A histidine on a loop, just beyond a glutamate and a glycine, is the landmark of this site on a 4Fe-4S ferredoxin-type domain-containing protein from an unclassified Mycobacterium. The binder is an antibody Fv. Every structure here is predicted, and every binding outcome is inferred from those predictions without measurement.

Target: MGVHGPFRLSVDRSKCEGHGMCEQVAPNLIRLNEDAEPVFDKGDLSSADRPMADAAVHCCPVAALSIYEVEKGETARDDAPLAHR

Starting antibody: VH: QVQLVQSGAEVKKPGASVKVSCRASGYTNDYSPTSWVRQAPGQGLEWMGWIVMIIARKDYSQKLQGRVTMTTDTSTNTVYMELRTLQSDDTAVYYCARQIKDEDDPDGYYEEYVWGQGTTVTVSS VL: DVVMTQSPLSLPVTLGQPASISCRSSQSLLTKKGTDFLNWFQQGPGQSPRRLIYKASDRDSGVPDRFSGSGSGTDFTLKISRVEAEDVGVYYCMQDSKFPYTFGGGTKVEIK

Co-folded model of the target and the binder:
């Protein structure tokens, strides 16, 4: 059940409507940029960050946020590392 | 199926404090924000602030900053709102409200607002 | 704070006739993602409030389709296509776009 390694937040940008509840709930982990899109400045998060990250995921009104475990050497999966990022 | 049950009516003197409880029963999500909203007699609704129970993350309206404290007891699934330094214009019905998300529909917006029955607080000298 | 202004304050209606309620915000509620975070609540006599509309135009589950919301930016409207006796009460708009969240002053709908 538990998360052993570091974890990260990701966002499905096609679902995100820019409500801002995630930033209000978890301001240390999530900020909205000028396009009302979530930005995750910290990258890898620790177990100490987990309660706030969970709250942001569950408070998102359209379920656009998720948590994934980071495997050793894994790169970020936030909105997939596509060229048009 | 989710119900919010609030504590009973209170009569207070100016300068006193009041602490209203809001207990959730039925299916509930400890991460859902709980808002407090008050309504003075014959007046409209005024948003007071919100709290996320599991992490105790909270923000208050600027008007009430310094006089209001929201706390939680996760073991009883209860949120508290305490308002200090009461004055007569704090006489109101105080509501808790929680946005409920259907965990079986992760793409949906918040499914419903569930409101408590209200707690009448009367401040009179 | 975003000021929400409703009109009319009181709206006597005849059963079966339409009703229209206006809500204006002092600042735009439209995000760059194209969503207006504007809600409509209904409060029947002696009852707690109930959400009818969210995101300006989306009906909450179980809300009859005679209720519709429209508008964008700073001007919003709630319409009831055919008023029924159960629709009496006070209607509030509420914005959850900018903290702190704020309500309009309310519109009392009553049967004349």
């Amino acid at each position: 059940m538990g998360v052993h390694g570091p974890f990260r937040l990701s966002v499905d940008r096609s679902k995100c409507e820019g409500h801002g509840m995630c930033e209000q709930v978890a301001p240390n982990l999530i900020r909205l940029n000028e396009d009302a899109e979530p930005v995750f400045d910290k990258g890898d998060l620790s177990s100490a960050d987990r309660p706030m990250a969970d709250a942001a995921v569950h408070c998102c009104p359209v379920a656009a946020l998720s948590i994934y475990e980071v495997e050793k050497g894994e790169t970020a999966r936030d909105d997939a590392p596509l060229a048009h990022r | 199926q989710v119900q919010l049950v609030q504590s009973g009516a209170e009569v207070k003197k100016p300068g006193a404090s009041v602490k209203v409880s809001c207990r959730a029963s039925g299916y509930t999500n400890d991460y859902s924000p709980t808002s407090w909203v008050r309504q003075a007699p014959g007046q409209g609704l005024e948003w007071m602030g919100w709290i996320v129970m599991i992490i105790a993350r909270k923000d208050y309206s600027q008007k009430l900053q310094g006089r209001v404290t929201m706390t939680t007891d996760t073991s009883t699934n209860t949120v508290y709102m305490e308002l200090r330094t009461l004055q007569s214009d704090d006489t109101a019905v105080y509501y808790c409200a929680r946005q409920i998300k259907d965990e079986d529909d992760p793409d949906g917006y918040y499914e419903e607002y569930v409101w408590g029955q209200g707690t009448t607080v009367t401040v009179s000298s | 704070d975003v000021v929400m202004t409703q009109s009319p304050l009181s709206l006597p209606v005849t059963l079966g006739q339409p009703a229209s309620i206006s809500c204006r915000s002092s600042q735009s509620l439209l995000t760059k993602k194209g969503t207006d975070f504007l809600n409509w609540f209904q409060q029947g006599p002696g009852q707690s409030p109930r959400r009818l509309i969210y995101k300006a135009s989306d009906r909450d589950s179980g809300v009859p389709d005679r209720f519709s919301g429209s508008g964008s930016g700073t001007d919003f409207t709630l319409k009831i296509s055919r008023v029924e006796a159960e629709d009496v009460g006070v209607y509030y708009c509420m914005q959850d776009s900018k903290f702190p969240y704020t309500f309009g002053g309310g519109t009392k709908v009553e049967i004349k």

Numbering runs sequentially along each chain and follows no antibody scheme. Antibody residues are marked heavy or light, and unmarked numbered residues belong to the target.

At the start, the light chain covers the Glu17-Gly18-His19 loop and nearby acidic residues. The heavy chain meets the helices bearing Val25 and His58, along with the loop at Pro61. Each trial alters the template, meaning the best design so far, and is compared with it.

## Trial 1: Heavy position 32

Heavy Ser32Asp leaves predicted affinity about the same. The serine, in CDR-H1, has no steady target contact. Aspartate hydrogen bonds to His58, and heavy Lys101 gains a bond to that histidine's backbone, yet these additions bring no clear advantage. Serine stays.

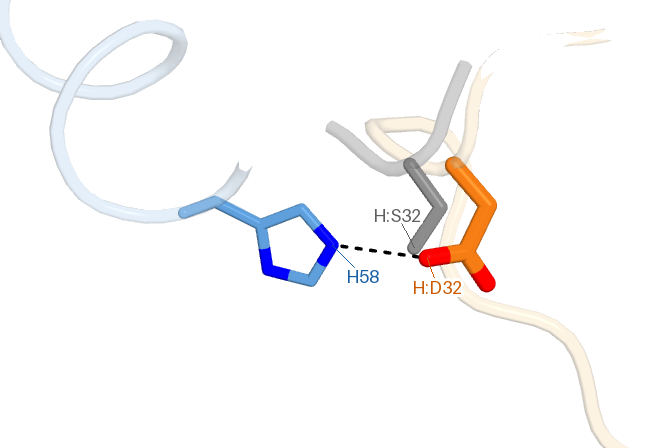
Heavy Ser32Asp beside His58, with the old side chain gray, the new one orange and the target blue. These views use one predicted model apiece and draw its polar contacts as dashes; only those that persist from model to model count as bonds in the text.

## Trial 2: Light position 96

The calculation is indifferent to light Asp96Trp, in CDR-L3. Aspartate lies against His19 and hydrogen bonds to it through both side chain and backbone. Tryptophan gives up the side-chain bond but extends the packing to Met21, perhaps an even trade. The change is not kept.

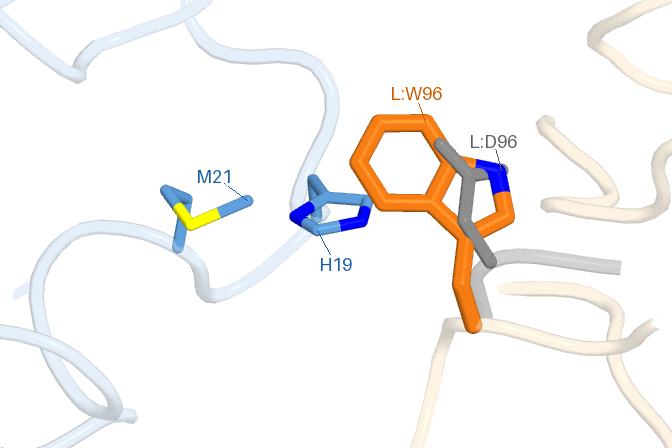
Light Asp96Trp with target His19 and Met21.

## Trial 3: Light position 96 again

Light Asp96Glu is computed to be roughly neutral and is set aside. Glutamate carries the same charge on a longer side chain and holds no steady target contact. Since losing the His19 contacts costs so little, this position probably contributes little to the template's predicted affinity.

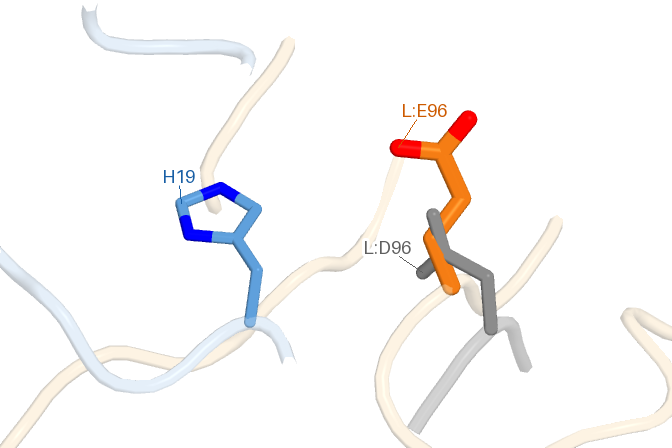
Light Asp96Glu near target His19.

## Trial 4: Both CDR3 loops

With heavy Tyr110Asn + light Asp96Ser, predicted affinity falls. In the template, the tyrosine rests on Cys59 and Pro61 and hydrogen bonds to the Cys59 backbone, while the aspartate engages His19. The variant cannot be placed reliably on the target. The tolerance already seen at light position 96 casts suspicion on the lost tyrosine, but neither change is tested alone.

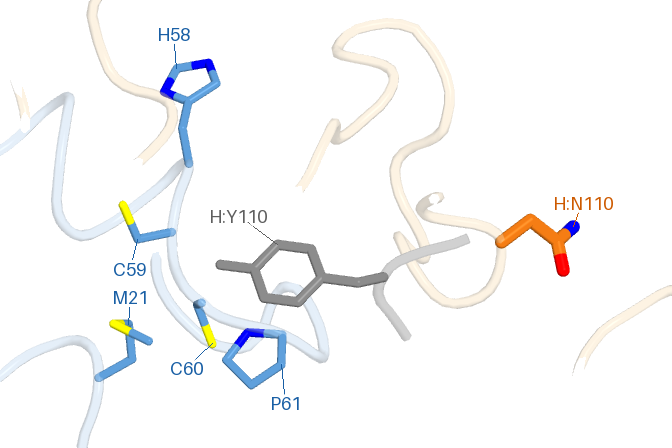
Heavy Tyr110Asn, overlaid on the template's pose, with target Met21 and His58 through Pro61.

## Trial 5: Heavy positions 55 and 106

Heavy Ile55Phe + heavy Pro106Ile is disfavored by the calculation. The original CDR-H2 isoleucine fits against a nonpolar helical patch of Pro51, Met52 and Ala55, while the CDR-H3 proline only grazes Val62 and Ala63. No dependable arrangement emerges for the variant. A phenyl ring might crowd the patch, or removing proline might loosen the loop, and the trial cannot separate these possibilities.

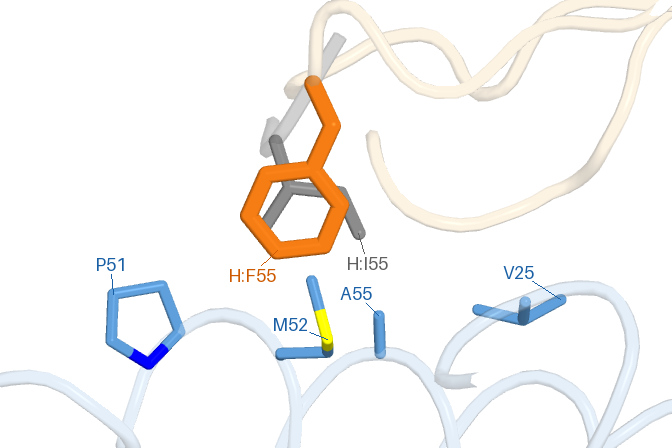
Heavy Ile55Phe among target Val25, Pro51, Met52 and Ala55.

## Trial 6: Light position 99

Predicted affinity holds steady with light Phe99Lys. The CDR-L3 phenylalanine scarcely reaches Gln24, whereas lysine lies along it and donates a hydrogen bond. Heavy Tyr110 also gains a bond to the His58 backbone. New polar contacts replace bonds to water, which may explain the lack of net gain. The template is unchanged.

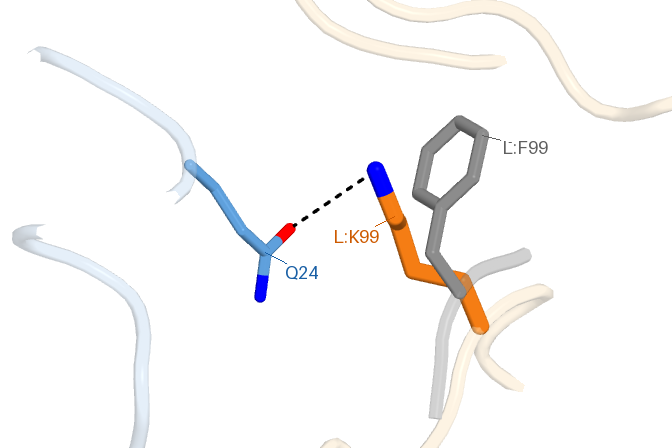
Light Phe99Lys next to target Gln24.

## Trial 7: Heavy position 57

Heavy Arg57Trp makes the antibody less likely to bind, by the model. This CDR-H2 arginine stretches across Val25 and Pro27 and hydrogen bonds to the Gln24 backbone. A rigid indole may be unable to combine that reach with hydrogen bonding, although the variant's placement is too uncertain to show this.

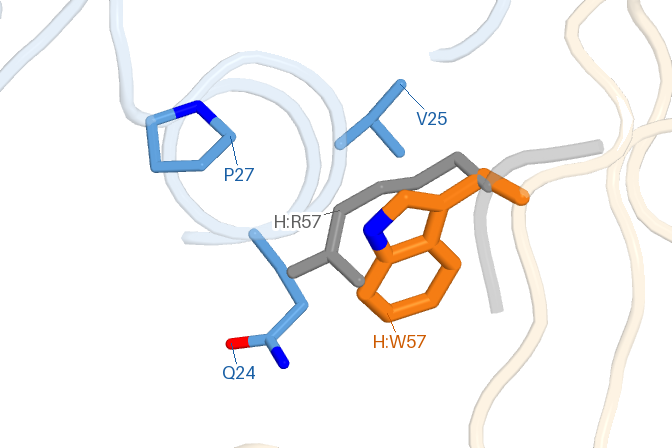
Heavy Arg57Trp with target Gln24, Val25 and Pro27.

## Trial 8: Light position 35

With light Thr35Phe, predicted affinity rises. Both residues pack against Glu17 from CDR-L1, but the ring offers a broader surface to the glutamate's methylene groups. Nearby, light Lys33 gains hydrogen bonds to the backbones of Arg13 and Cys16, while light Lys32 loses its bond to the Glu34 backbone. The benefit may therefore come partly from reseating the loop. This variant becomes the template.

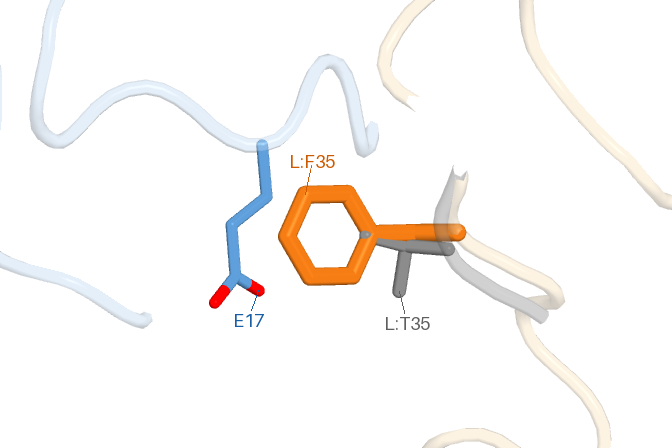
Light Thr35Phe against target Glu17.

## Trial 9: Light position 37

Light Phe37Asn is strongly disfavored by the calculation. This CDR-L1 phenylalanine spans Glu17, Gly18 and His19, where glycine's lack of a side chain can let a flat ring approach the backbone. Small, polar asparagine probably cannot replace that surface, and the model finds no trustworthy placement for the variant.

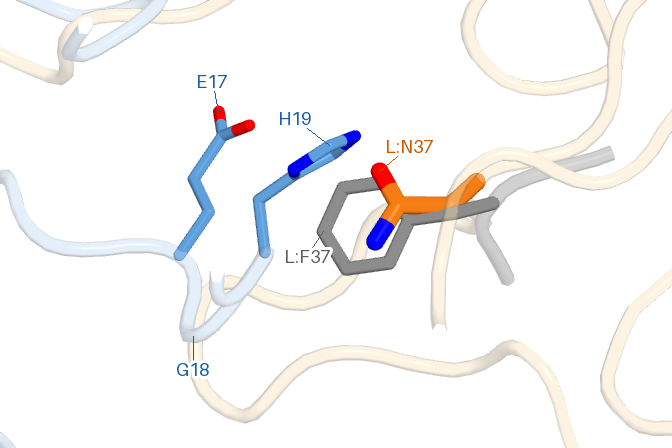
Light Phe37Asn, overlaid on the template's pose, with target Glu17, Gly18 and His19.

## Trial 10: Heavy position 54

Heavy Ile54Ser makes little difference to predicted affinity and is not retained. The CDR-H2 isoleucine has no lasting target contact, and serine merely brushes Ala55, as suits a peripheral position. Packing of heavy Pro33 on Met21 and of light Asp96 on His19 disappears without evident cost.

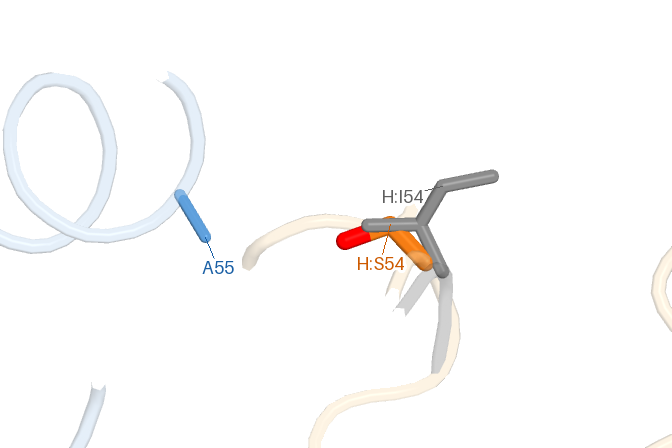
Heavy Ile54Ser near target Ala55.

## Trial 11: Light position 55

On making light Lys55Ser, predicted affinity decreases. The CDR-L2 lysine lies against Glu17 and forms a salt bridge with it, while short, uncharged serine hardly reaches it. Light Tyr101 gains a hydrogen bond to Gln24, but this apparently does not make up for the lost charge pair.

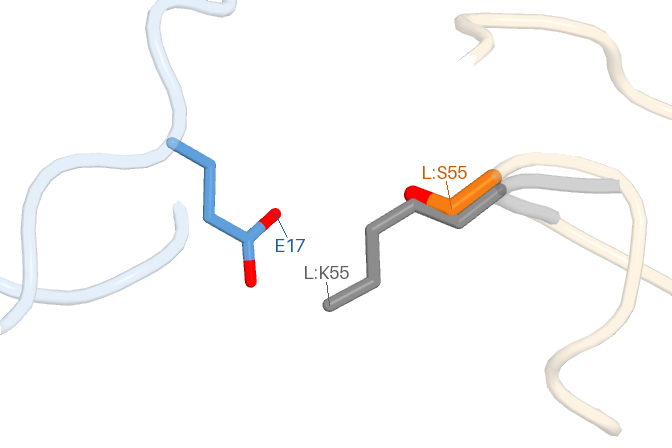
Light Lys55Ser beside target Glu17.

## Trial 12: Light position 35 again

Light Phe35Leu is computed to be unfavorable. Leucine still touches Glu17, but light Lys33 loses its bonds to the Arg13 and Cys16 backbones, and heavy Ile55 loses contact with Met52. Both threonine and leucine trail phenylalanine here, suggesting that the ring's size or shape matters beyond simple hydrophobicity.

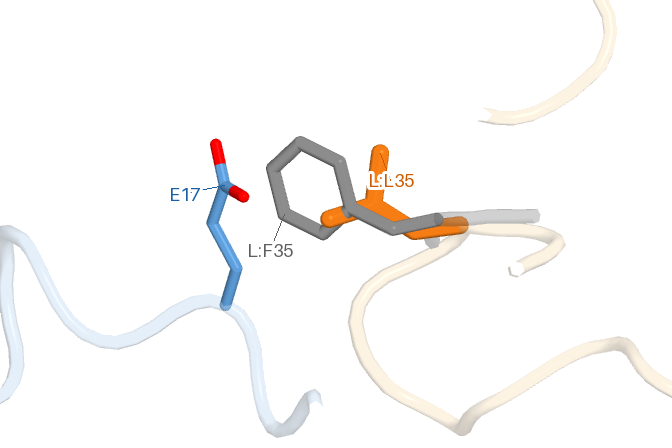
Light Phe35Leu against target Glu17.

## Trial 13: Heavy position 32 again

Heavy Ser32Asp, repeated on the current template, is favored by the calculation and carried forward. As before, aspartate supplies a hydrogen bond to His58 that serine lacks. This time heavy Asn29 also settles against His58, while heavy Pro33 loses contact with Met21.

The template differs from that of the first trial only by light Thr35Phe. A change's value may thus depend on its background, although the contacts do not reveal how these positions would be linked.

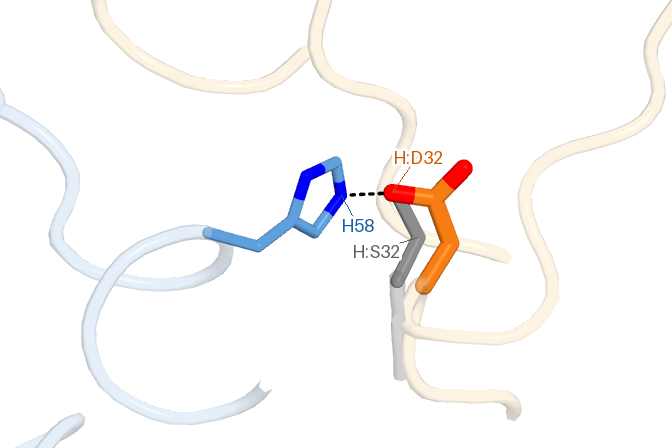
Heavy Ser32Asp with target His58.

## Trial 14: Light position 37 again

With light Phe37Tyr, predicted affinity falls sharply. Tyrosine preserves the packing on Glu17, Gly18 and His19 and even adds hydrogen bonds to the Glu17 and His19 backbones. Elsewhere, heavy Tyr110 loses contact with Pro61. These contacts do not readily explain so large a penalty, though burying the hydroxyl could be costly or could shift the antibody.

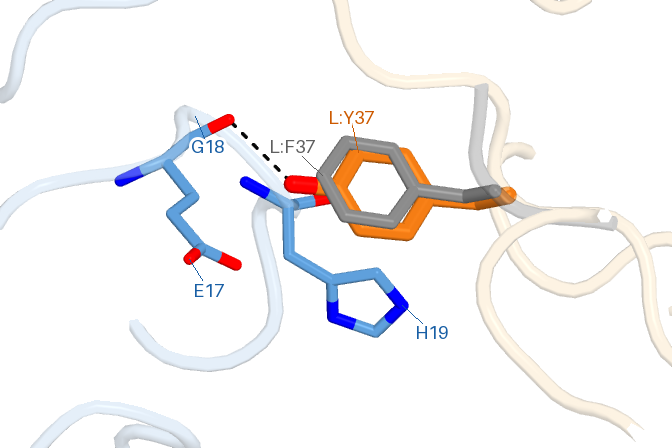
Light Phe37Tyr over target Glu17, Gly18 and His19.

## Trial 15: Heavy position 111 and light position 37

Heavy Glu111Asp + light Phe37His is far less likely to bind, by the model. Neither acid at the CDR-H3 position contacts the target steadily. The new histidine touches His19 but no longer covers Glu17 or Gly18. Also lost are the packing of light Lys55 on Glu17 and the hydrogen bonds from light Lys33 to the Arg13 backbone and from light Asp96 to His19. Earlier trials make the phenylalanine replacement the likelier cause, though it is not isolated here.

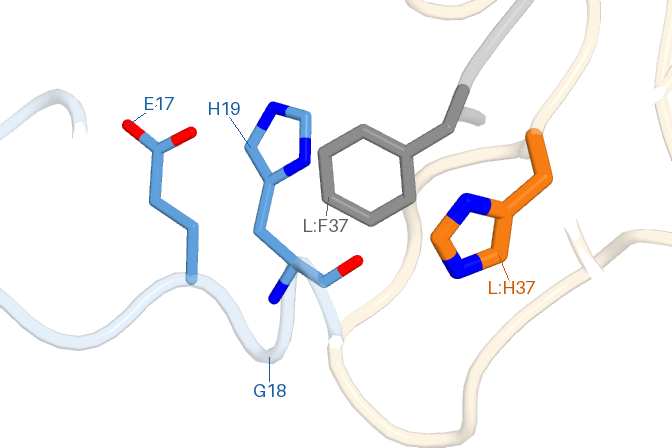
Light Phe37His with target Glu17, Gly18 and His19.

## Trial 16: Heavy position 107 and light position 99

For heavy Asp107Thr + light Phe99Leu, predicted affinity increases, and both changes are kept. The CDR-H3 aspartate pairs with Lys15 in the starting design but has no steady contact in this template, and neither does threonine. Leucine rests on Gln24, as the template's phenylalanine does. Heavy Tyr110 gains contact with Ala63, hinting at a loop adjustment, but neither change can take the credit alone.

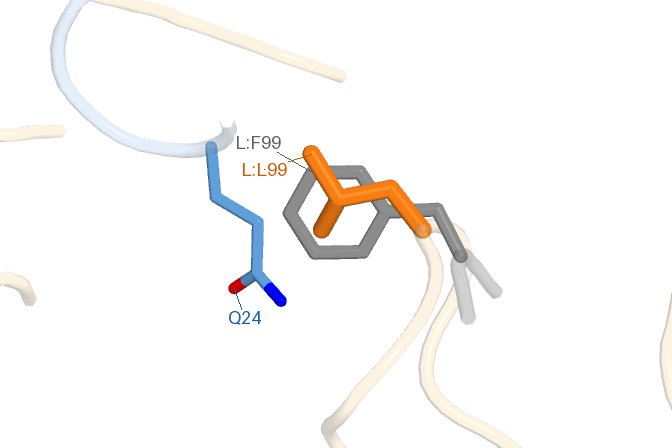
Light Phe99Leu next to target Gln24.

## The resulting design

The best design combines heavy Ser32Asp + heavy Asp107Thr + light Thr35Phe + light Phe99Leu. The calculation strongly favors it over the starting antibody, and its interface is predicted with moderate confidence.

Final antibody: VH: QVQLVQSGAEVKKPGASVKVSCRASGYTNDYDPTSWVRQAPGQGLEWMGWIVMIIARKDYSQKLQGRVTMTTDTSTNTVYMELRTLQSDDTAVYYCARQIKDEDDPTGYYEEYVWGQGTTVTVSS VL: DVVMTQSPLSLPVTLGQPASISCRSSQSLLTKKGFDFLNWFQQGPGQSPRRLIYKASDRDSGVPDRFSGSGSGTDFTLKISRVEAEDVGVYYCMQDSKLPYTFGGGTKVEIK

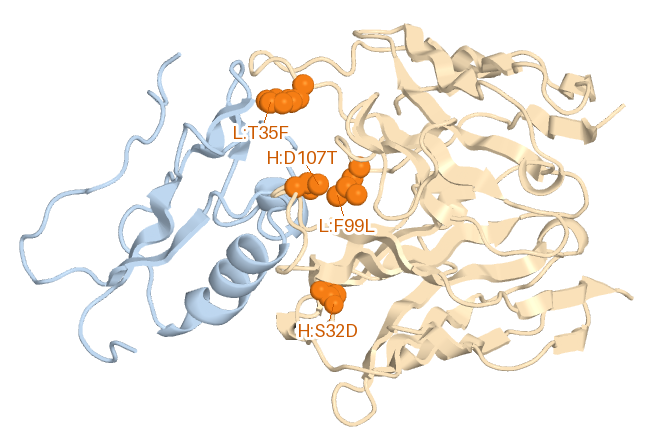
The final complex, with the target pale blue, the antibody pale orange and side chains that differ from the start shown as orange spheres.

## What this target wants

At the Glu17-Gly18-His19 loop, the predictions favor nonpolar aromatic rings beside a positive charge. Light Phe37 is the clearest preference, supported by light Phe35 and the salt bridge from light Lys55 to Glu17.

Across the rest of the site, they favor keeping the long hydrogen bond donor heavy Arg57 at Gln24 and, with light Phe35 present, an aspartate at heavy position 32 facing His58. Aliphatic heavy Ile55 on the Pro51 patch and aromatic heavy Tyr110 by the Pro61 loop also appear worth keeping, as do heavy Thr107 and light Leu99, though all rest on paired changes. Heavy position 54 and light position 96 tolerate the single replacements tried.

The predictions argue against a polar group at light position 37, even one added hydroxyl, as well as a smaller nonaromatic residue at light position 35, serine at light position 55 and tryptophan at heavy position 57. They also caution against choosing a change merely because it adds hydrogen bonds.